Scientist: Which part of the target does this antibody cover?

Colleague: The target is a MerR-like helix-turn-helix DNA-binding domain protein. The antibody sits over parts of its helices, two neighbouring strands and the loop joining them. Much of that surface is positively charged, with a proline, a threonine and a histidine among the arginines. Everything here, poses and verdicts alike, is a structure prediction model's opinion of the interface; none of it is a lab measurement.

Scientist: These are the sequences we start from, each chain numbered straight through from its first residue.
The target: MQSRYTQVADAELLTVGQAAAELGVHGDTIRRWAKAGKIFEIRTPTGHRRFRAPDIAAIKNGDCSDPPGSE
The starting antibody, heavy and light chains: VH: QVQLQESGGDLVKPGGSLRLSCAASGFTFSKSAMNWVRQAPGKGLEWLSSIDNSGSFINYADSVKGRFTISRDNAKNSLYLQMNSLRAEDTAVYYCARIDIYGDIAGAFQYWGQGTLVTVSS VL: QSALTQPPSASGSPGQSVTISCTGTSSNIGYYDDVSWYQQHPGKAPKLMIYEDSERPSGVPDRFSGSKSGNTASLTVSGLQAEDEADYFCSSSDDNLKYVFGGGTKLTVL

In silico complex, binder last:
């Protein structure tokens, strides 16, 4: 799952809060989804969580590969 | 259990050099981002440098850029800080600190060494 | 001079709550979701209390809570106990993946 920060900088990267806002969920849900492998998570060289904007957009529009089920 | 132990702190004169080491055990060192953070006596914390798990990303605070060099040896589970052109304001306790790049605790210094004292004085 | 502004001191009585502020800019605290808080007792290394604005590491009591609004992060310590007397530092990263710390707050339990 880990890749180098410079190798994935081609796409706009969102923080946990930005991804949560795009999907209308809390940041805890984004972290839980990332831990479960439901969304692709990038770690910066310093270990911070980031998400590619196209991946989040795909989930928002119903094109996501693994949307979380109803809780 | 995670252990980090700094060594190499000493009394040096201004303009001198010193090399600090941080020995790591109890975790997969090659999956960790490592950092140096210092604290002058009676003062706050100052981040100095980061190095990612492979050594391909290195970052410095402006206060030490060009004078200090971070490096790591993953085979020896060791982190280093080469300090050149030392100044009185470099007097501090120097800590190594670990981030588990793949862990649940993202982007924060969960584990710290005990610190090693560097004194720069005439 | 630190990049993040904290009050130099705070105090409360046992059992009460205290909130410590940490103010940065829209380029660090206001943009990234990565505020962390560290507790430091005299002569000891810092201990991580909060990461990612509001998450607690395992073993940190839930009376420590973090929050953020705009460019200001807050650490709230409820149910104050004598051992909470320590220095508290906030930290955030910036656009260049450099870390900045607040200047620290000395918390006194009266």
């Amino acid at each position: 799952m880990q890749s180098r920060y410079t190798q994935v900088a081609d796409a706009e990267l969102l923080t946990v809060g930005q991804a949560a806002a795009e999907l209308g969920v809390h940041g805890d849900t984004i972290r839980r989804w990332a831990k479960a492998g439901k969304i692709f998570e990038i770690r910066t060289p310093t270990g911070h969580r980031r998400f590619r904007a196209p991946d989040i957009a795909a989930i928002k529009n119903g094109d996501c590969s693994d949307p979380p089920g109803s809780e | 259990q995670v252990q980090l132990q700094e060594s190499g702190g000493d009394l040096v004169k201004p303009g001198g050099s010193l090399r600090l080491s941080c020995a790591a055990s109890g975790f997969t060192f090659s999956k960790s981002a490592m950092n140096w953070v210092r604290q002058a006596p009676g003062k706050g914390l100052e981040w100095l440098s980061s190095i990612d798990n492979s050594g391909s990303f290195i970052n410095y605070a402006d206060s030490v850029k060009g004078r200090f060099t971070i490096s790591r040896d993953n085979a020896k589970n060791s982190l280093y800080l080469q300090m050149n052109s030392l100044r009185a304001e470099d007097t501090a306790v120097y800590y190594c600190a670990r981030i588990d790049i793949y862990g649940d605790i993202a982007g924060a210094f969960q584990y710290w060494g005990q610190g090693t004292l560097v004194t720069v004085s005439s | 001079q630190s990049a993040l502004t904290q009050p130099p001191s705070a105090s409360g009585s046992p059992g009460q709550s205290v909130t410590i502020s940490c103010t940065g800019t829209s380029s660090n605290i206001g943009y990234y979701d990565d505020v962390s808080w560290y507790q430091q007792h005299p002569g000891k290394a810092p201990k991580l209390m909060i990461y990612e604005d509001s998450e607690r590491p395992s073993g940190v009591p839930d009376r420590f809570s973090g929050s953020k609004s705009g460019n200001t992060a807050s650490l709230t310590v409820s149910g104050l106990q004598a051992e909470d007397e320590a220095d508290y530092f906030c930290s955030s990263s910036d656009d260049n993946l450099k870390y900045v710390f607040g200047g620290g707050t000395k918390l006194t339990v009266l």

Colleague: In the starting model, light E52 forms salt bridges with the target's R31 and R49, and light D34 hydrogen-bonds to H48. Heavy F57 rests on P45, while the backbone of the heavy CDR-H3 loop runs along R43, G47 and R49. Light E55 is a poor fit: its negative charge lies close to the target's D28.

Scientist: My supervisor wants this one checked: with heavy G103Y and light Y31L together, is the antibody a better binder than the parent sequence?

Colleague: No, it's predicted to be a much poorer one, so the parent sequence stays. Heavy G103, in CDR-H3, gives a backbone hydrogen bond to the target's R43, and light Y31, in CDR-L1, just brushes T15. With both mutations the model can't place either residue reliably. Tyrosine puts a large side chain where glycine has none, which may be the problem, but the pair can't be separated.

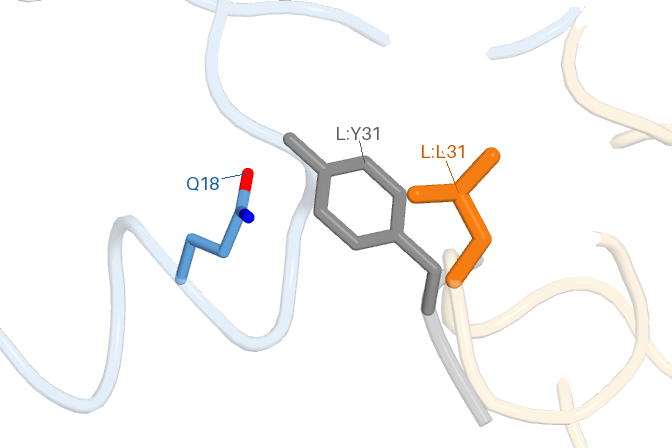
Close-up of light Y31L, with the variant laid onto the earlier design's pose: old side chain gray, new one orange, and the target's Q18 blue. The close-ups each come from a single predicted structure, whose polar contacts are dashed; only those that persist from model to model count as bonds in the text.

Scientist: Light E55H next. Keep it or drop it?

Colleague: Keep it; predicted binding improves, and E55H joins the parent sequence. In CDR-L2, E55 sets a negative charge near the target's D28. Histidine removes that charge and lightly touches D28 and R31, so relief of repulsion is a likely reason. Elsewhere, heavy D104 gains a salt bridge with K35, while heavy I99 loses its contact with T46 and heavy G107 its backbone bond with G47.

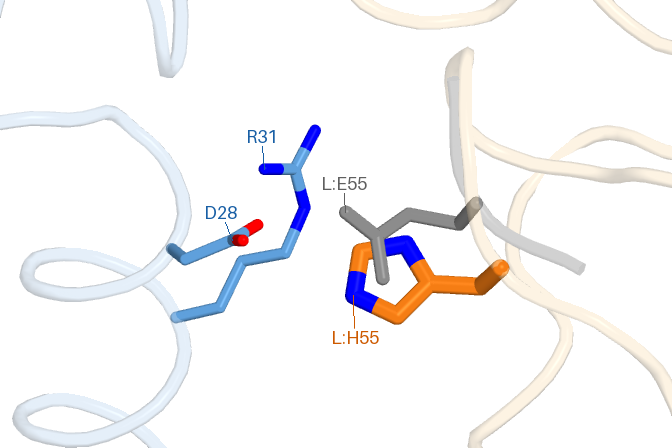
Close-up of light E55H with the target's D28 and R31.

Scientist: Does heavy G107A bind the target more tightly than this new parent sequence?

Colleague: No; binding is predicted to be weaker, and the mutation is not carried forward. G107, in CDR-H3, lightly touches the target's T46, G47 and H48. Alanine rests more firmly on H48, and light Y99 gains a hydrogen bond to the backbone of T46, but heavy I101 leaves G47. That is a mixed exchange, and the contacts don't really explain the drop.

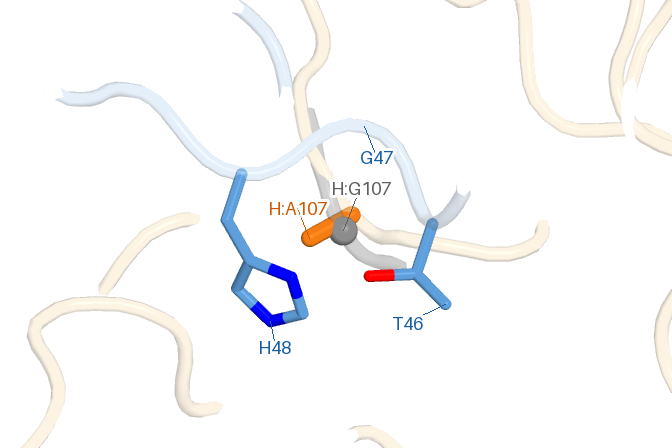
Close-up of heavy G107A with the target's T46, G47 and H48.

Scientist: And heavy F57Y: weaker than the parent sequence, or stronger?

Colleague: Weaker, most likely, so F57 stays. This CDR-H2 residue lies against the target's P45, and tyrosine lies there too. The difference is a polar hydroxyl that finds no hydrogen bond in the model, which probably suits a greasy proline less well than plain phenylalanine.

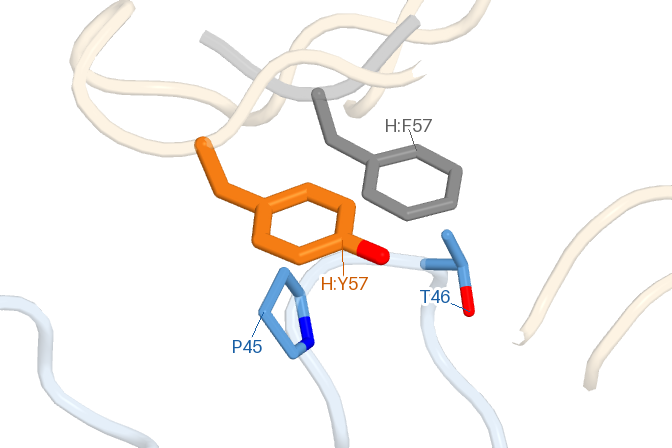
Close-up of heavy F57Y with the target's P45 and T46.

Scientist: Take three light-chain mutations at once, D34F, L97Y and Y99D. Is affinity left intact?

Colleague: No, predicted affinity drops, and none of the three is kept. D34, in CDR-L1, hydrogen-bonds to the target's H48; F34 turns to V16, G27 and R31 instead. In CDR-L3, residue 97 trades P45 for R50 while holding T44, and D99 only grazes H48, where Y99 had rested. The whole pose shifts. Light D33 gains a salt bridge with R50 but gives up its bond to the backbone of G17. Weaker contact with H48 may contribute, though no single mutation can be blamed.

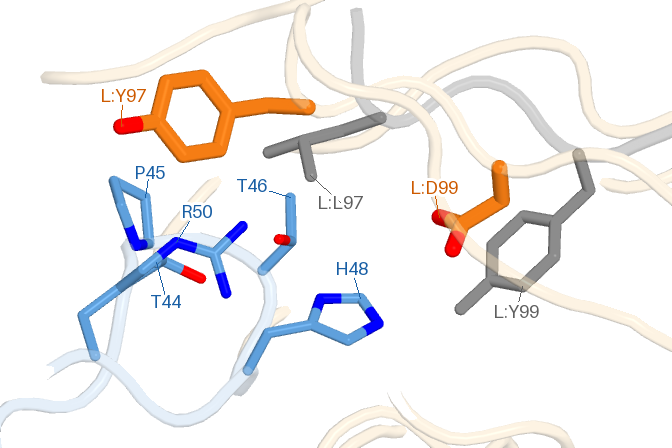
Close-up of light L97Y and Y99D with the target's T44, P45, T46, H48 and R50.

Scientist: Give me a verdict on heavy I101R with heavy G107A: tighter, looser, or the same?

Colleague: The same, as far as the model can tell, so the parent sequence stands. I101, in CDR-H3, uses its backbone to hydrogen-bond to the target's R43 and its side chain to touch G47. Arginine keeps the backbone bond, reaches the backbone of R43 and T44 with its side chain, and lies on P45. A107 again sits on H48, and light Y32 loses T15. Since G107A alone is predicted to be worse, the arginine appears to make up the difference, plausibly through those added hydrogen bonds.

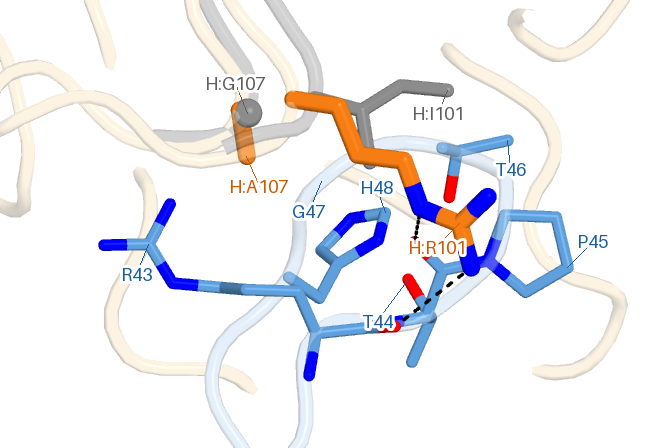
Close-up of heavy I101R and G107A with the target's R43, T44, P45, T46, G47 and H48.

Scientist: Another for my supervisor: does light E52Y make a better binder than the parent sequence?

Colleague: No, a far poorer one by prediction, and E52 remains. From CDR-L2, E52 forms salt bridges with the target's R31 and R49. Tyrosine carries no negative charge to offer two arginines, which probably explains much of the loss. The model no longer finds a dependable position for the residue.

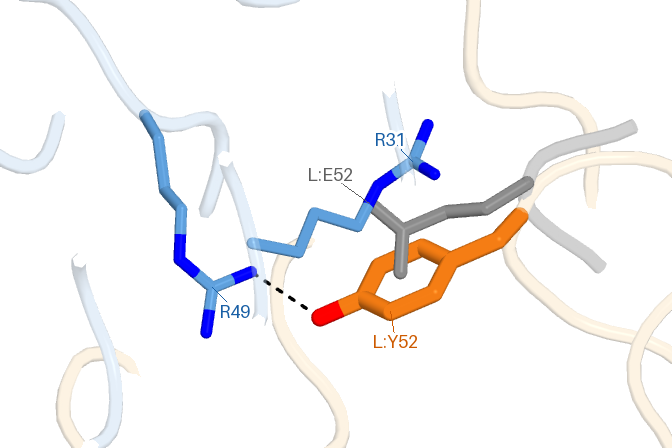
Close-up of light E52Y with the target's R31 and R49.

Scientist: Heavy G107E: would you keep it or drop it?

Colleague: Drop it; predicted binding suffers badly. G107 sits lightly against the target's T46, G47 and H48, and glutamate there leaves the model without a trustworthy placement. A long, charged side chain replacing a single hydrogen is probably too much for this spot.

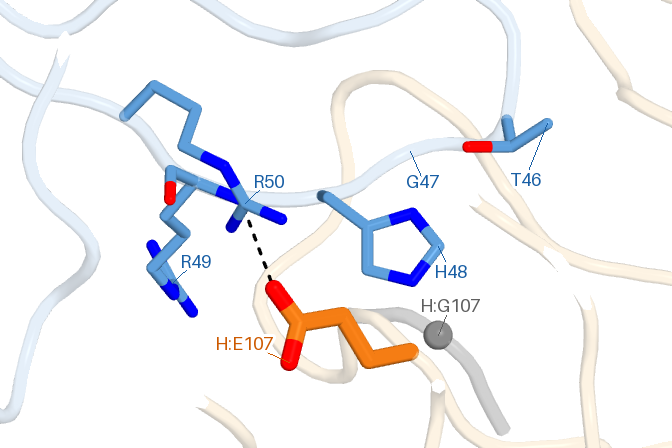
Close-up of heavy G107E with the target's T46, G47, H48, R49 and R50.

Scientist: With heavy Y102K and A106F together, does the antibody hold the target more tightly?

Colleague: No; it's predicted to be much weaker, and the parent sequence is unchanged. Both positions are in CDR-H3: Y102 lies on the target's R43, and A106 on R49. Neither new residue gets a reliable position. Lysine brings a positive charge towards an arginine, and phenylalanine is far bulkier than alanine. Either could hurt, and this variant can't say which does.

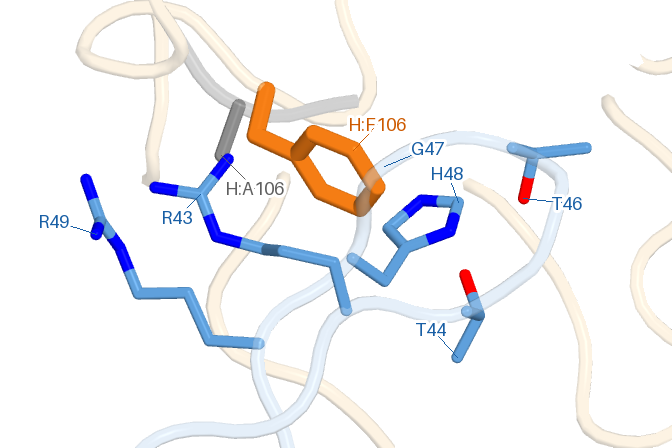
Close-up of heavy A106F, with the variant laid onto the earlier design's pose, and the target's R43, T44, T46, G47, H48 and R49.

Scientist: Now heavy D104E with light E52M and light Y99K. Weaker or stronger?

Colleague: Much weaker, most likely, so all three are left out. Heavy D104 pairs with the target's K35 and bonds to R49 through its backbone; light E52 bridges R31 and R49; light Y99 rests on H48. None of the replacements is placed with confidence. Methionine gives up the charge that E52 offers the arginines, a likely cost given E52Y, but the other two mutations may share the blame.

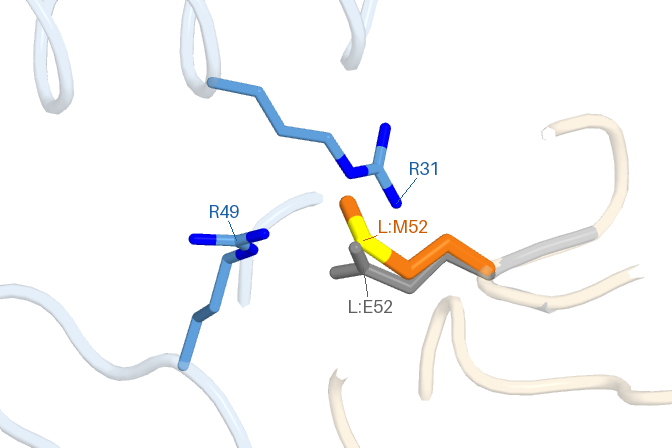
Close-up of light E52M, with the variant laid onto the earlier design's pose, and the target's R31 and R49.

Scientist: Does the light-chain pair L97F and Y99H leave affinity intact?

Colleague: No, predicted affinity drops sharply, and neither mutation is kept. L97 leaves the target's T44 and P45, and its phenylalanine replacement lies on Y5. Residue 99 moves from H48 to T46. Heavy I99 regains T46 and heavy G107 regains its backbone bond with G47, while heavy I101 loses G47. The model still draws a plausible set of contacts, and they don't account for so large a fall.

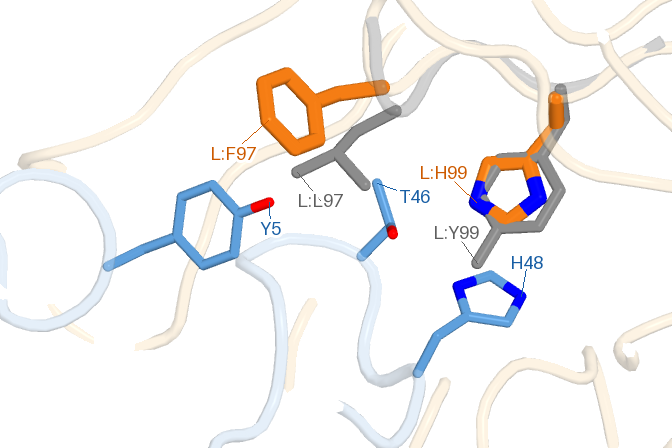
Close-up of light L97F and Y99H, with the old binder laid onto the new pose, and the target's Y5, T46 and H48.

Scientist: Your verdict on heavy A33V, heavy F57Y and light S93T combined?

Colleague: Looser, by prediction, so the parent sequence holds. In CDR-H1, V33 settles on the target's T46, where A33 made only slight contact. Y57 stays on P45, and T93 touches H48 as faintly as S93 did. Light D33 gains a hydrogen bond to T15, and light H55 one to R31. F57Y is also predicted to be worse alone, so it may be what outweighs these gains; the other two remain unjudged.

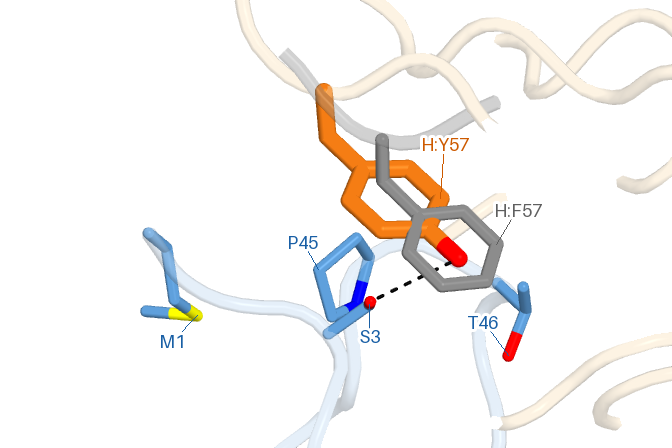
Close-up of heavy F57Y with the target's M1, S3, P45 and T46.

Scientist: My supervisor also asks about heavy F57Y, heavy G107F and light S93G. Is that a better binder?

Colleague: No, a far poorer one in the model's view, and nothing is carried forward. The parent residues touch P45, the T46 to H48 stretch and H48 respectively, and none of the replacements is confidently placed. F57Y alone costs less than this. The large ring at 107 is a reasonable suspect, since bulky G107E also fails heavily, but S93G can't be excluded here.

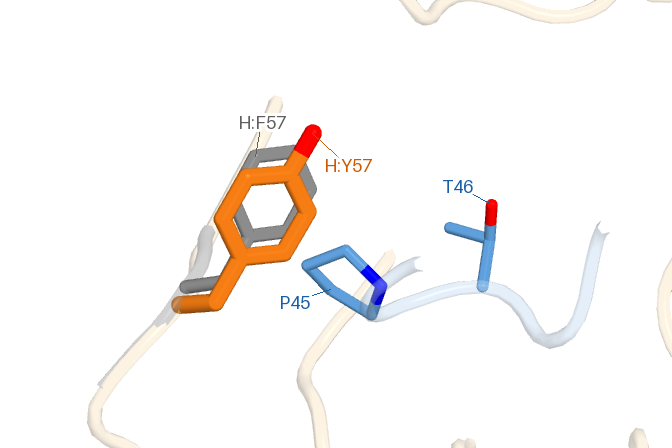
Close-up of heavy F57Y, with the variant laid onto the earlier design's pose, and the target's P45 and T46.

Scientist: Then light S93G alone. Keep or drop?

Colleague: Drop it; predicted binding suffers, though less severely than in that triple. S93, in CDR-L3, lightly touches the target's H48, and so does glycine. Light Y32 moves from T15 to H48 and bonds to R50, and light Y99 bonds to the backbone of T46. Those look like gains, so the contacts don't explain the result. Losing serine's polar hydroxyl beside a histidine may be part of it.

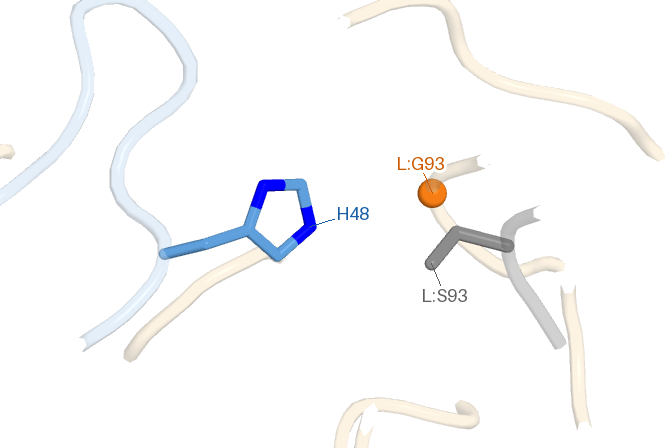
Close-up of light S93G with the target's H48.

Scientist: Does heavy G107S with light E52N bind more tightly than the parent sequence?

Colleague: No; the prediction is much weaker, and both are rejected. G107 lies by the target's T46, G47 and H48, and E52 holds R31 and R49. The model can't settle either new residue. Asparagine is polar but uncharged, so it can't replace the salt bridges, which is the likelier cause. What serine adds to the loss is unclear.

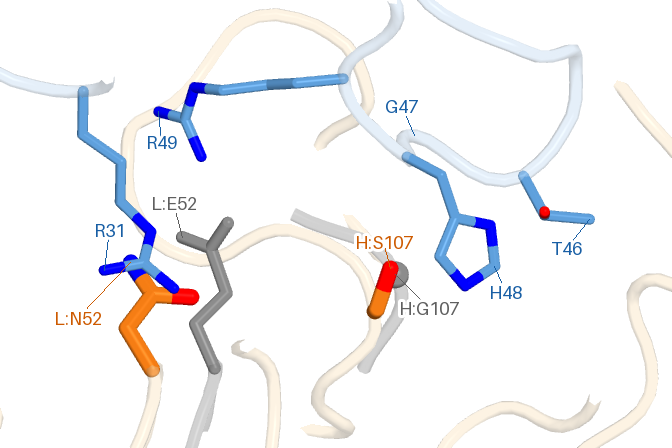
Close-up of light E52N and heavy G107S with the target's R31, T46, G47, H48 and R49.

Scientist: Heavy I101R and G107A again, now with light Y32M. Weaker or stronger?

Colleague: Stronger, most likely, and all three join light E55H in the parent sequence. R101 again bonds to the backbone of the target's R43 and T44 and lies on P45, and A107 sits on H48. In CDR-L1, Y32 touches T15 and R50, whereas M32 lies on H48, and light Y99 gives up its own contact there. The heavy-chain pair alone is predicted to be level, so Y32M seems to supply the gain in this setting, perhaps because its flexible, greasy side chain suits the histidine.

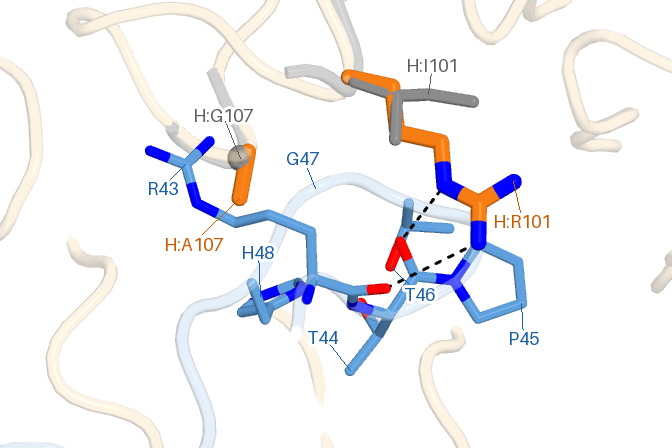
Close-up of heavy I101R and G107A with the target's R43, T44, P45, T46, G47 and H48.

Scientist: Against that new parent sequence, do heavy D104H and light Y99H leave affinity intact?

Colleague: No, predicted affinity falls steeply, and neither is kept. D104 forms a salt bridge with the target's K35 and a backbone hydrogen bond to R49, and Y99 now rests on T46. Both histidines lack a dependable placement. Histidine can't supply the negative charge K35 is paired with, a probable reason, though Y99H may add to the damage.

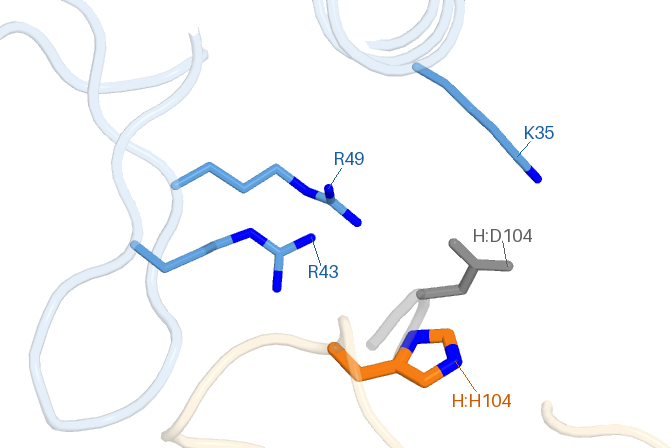
Close-up of heavy D104H, with the variant laid onto the earlier design's pose, and the target's K35, R43 and R49.

Scientist: Heavy A33V with light D95K: tighter, looser, or the same?

Colleague: Tighter, by prediction, and both enter the parent sequence. V33 rests on the target's T46, where A33 made only slight contact; its larger greasy side chain may help. Residue 95, in CDR-L3, has no steady contact with the target as aspartate or as lysine, so the contacts show no role for it. The two were never separated, so the credit stays shared.

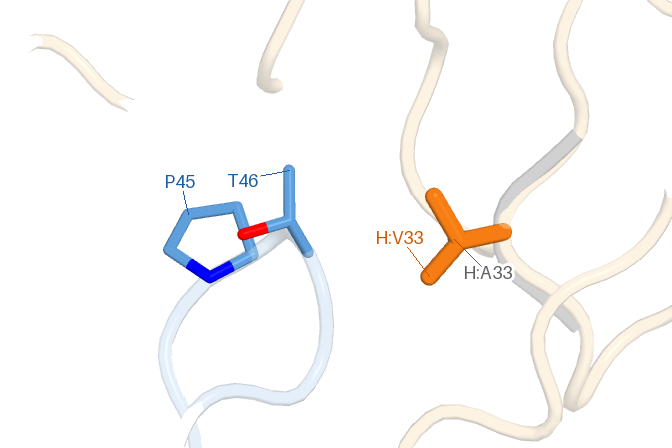
Close-up of heavy A33V, with the old binder laid onto the new pose, and the target's P45 and T46.

Scientist: So which design stands as the best overall?

Colleague: This last one, predicted to be far better than the start, with a confidently modelled interface. It carries heavy A33V, I101R and G107A, and light Y32M, E55H and D95K.
The final antibody, heavy and light chains: VH: QVQLQESGGDLVKPGGSLRLSCAASGFTFSKSVMNWVRQAPGKGLEWLSSIDNSGSFINYADSVKGRFTISRDNAKNSLYLQMNSLRAEDTAVYYCARIDRYGDIAAAFQYWGQGTLVTVSS VL: QSALTQPPSASGSPGQSVTISCTGTSSNIGYMDDVSWYQQHPGKAPKLMIYEDSHRPSGVPDRFSGSKSGNTASLTVSGLQAEDEADYFCSSSDKNLKYVFGGGTKLTVL

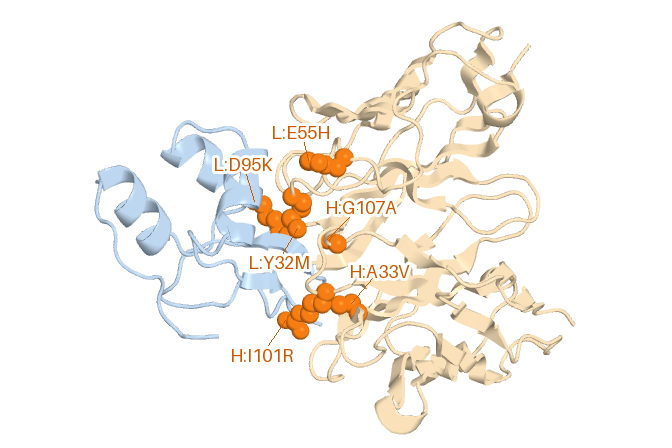
The whole final complex, with the target pale blue, the binder pale orange, and the side chains that differ from the start shown as orange spheres.

Scientist: What does this target want from a binder, then?

Colleague: The predictions favor negative charge facing its basic patches. Light E52 should stay acidic for R31 and R49: tyrosine alone fails badly, and methionine and asparagine fail in company. Heavy D104 matches K35, and the variants with glutamate or histidine there do badly, though never alone. Near D28 the preference reverses, and light H55 is favored over glutamate.

Around the strand loop, they favor phenylalanine at heavy 57 on P45, and arginine at heavy 101 reaching the backbone of R43 and T44. Heavy 107 should stay small: glycine works, alanine works alongside R101, and glutamate is strongly disfavored. Phenylalanine and serine there appear only in failing combinations. Valine at heavy 33 is promising on T46 but unproven by itself.

For H48, they favor methionine at light 32 and serine rather than glycine at light 93. Keeping light D34, L97 and Y99 is the cautious choice, since every variant that changes them is predicted to be worse, always with other mutations present. The same caution covers heavy G103, Y102 and A106. Light K95 offers no contact lesson. Above all, avoid removing the acids that face the arginines and lysine, or crowding the tight turn at heavy 107.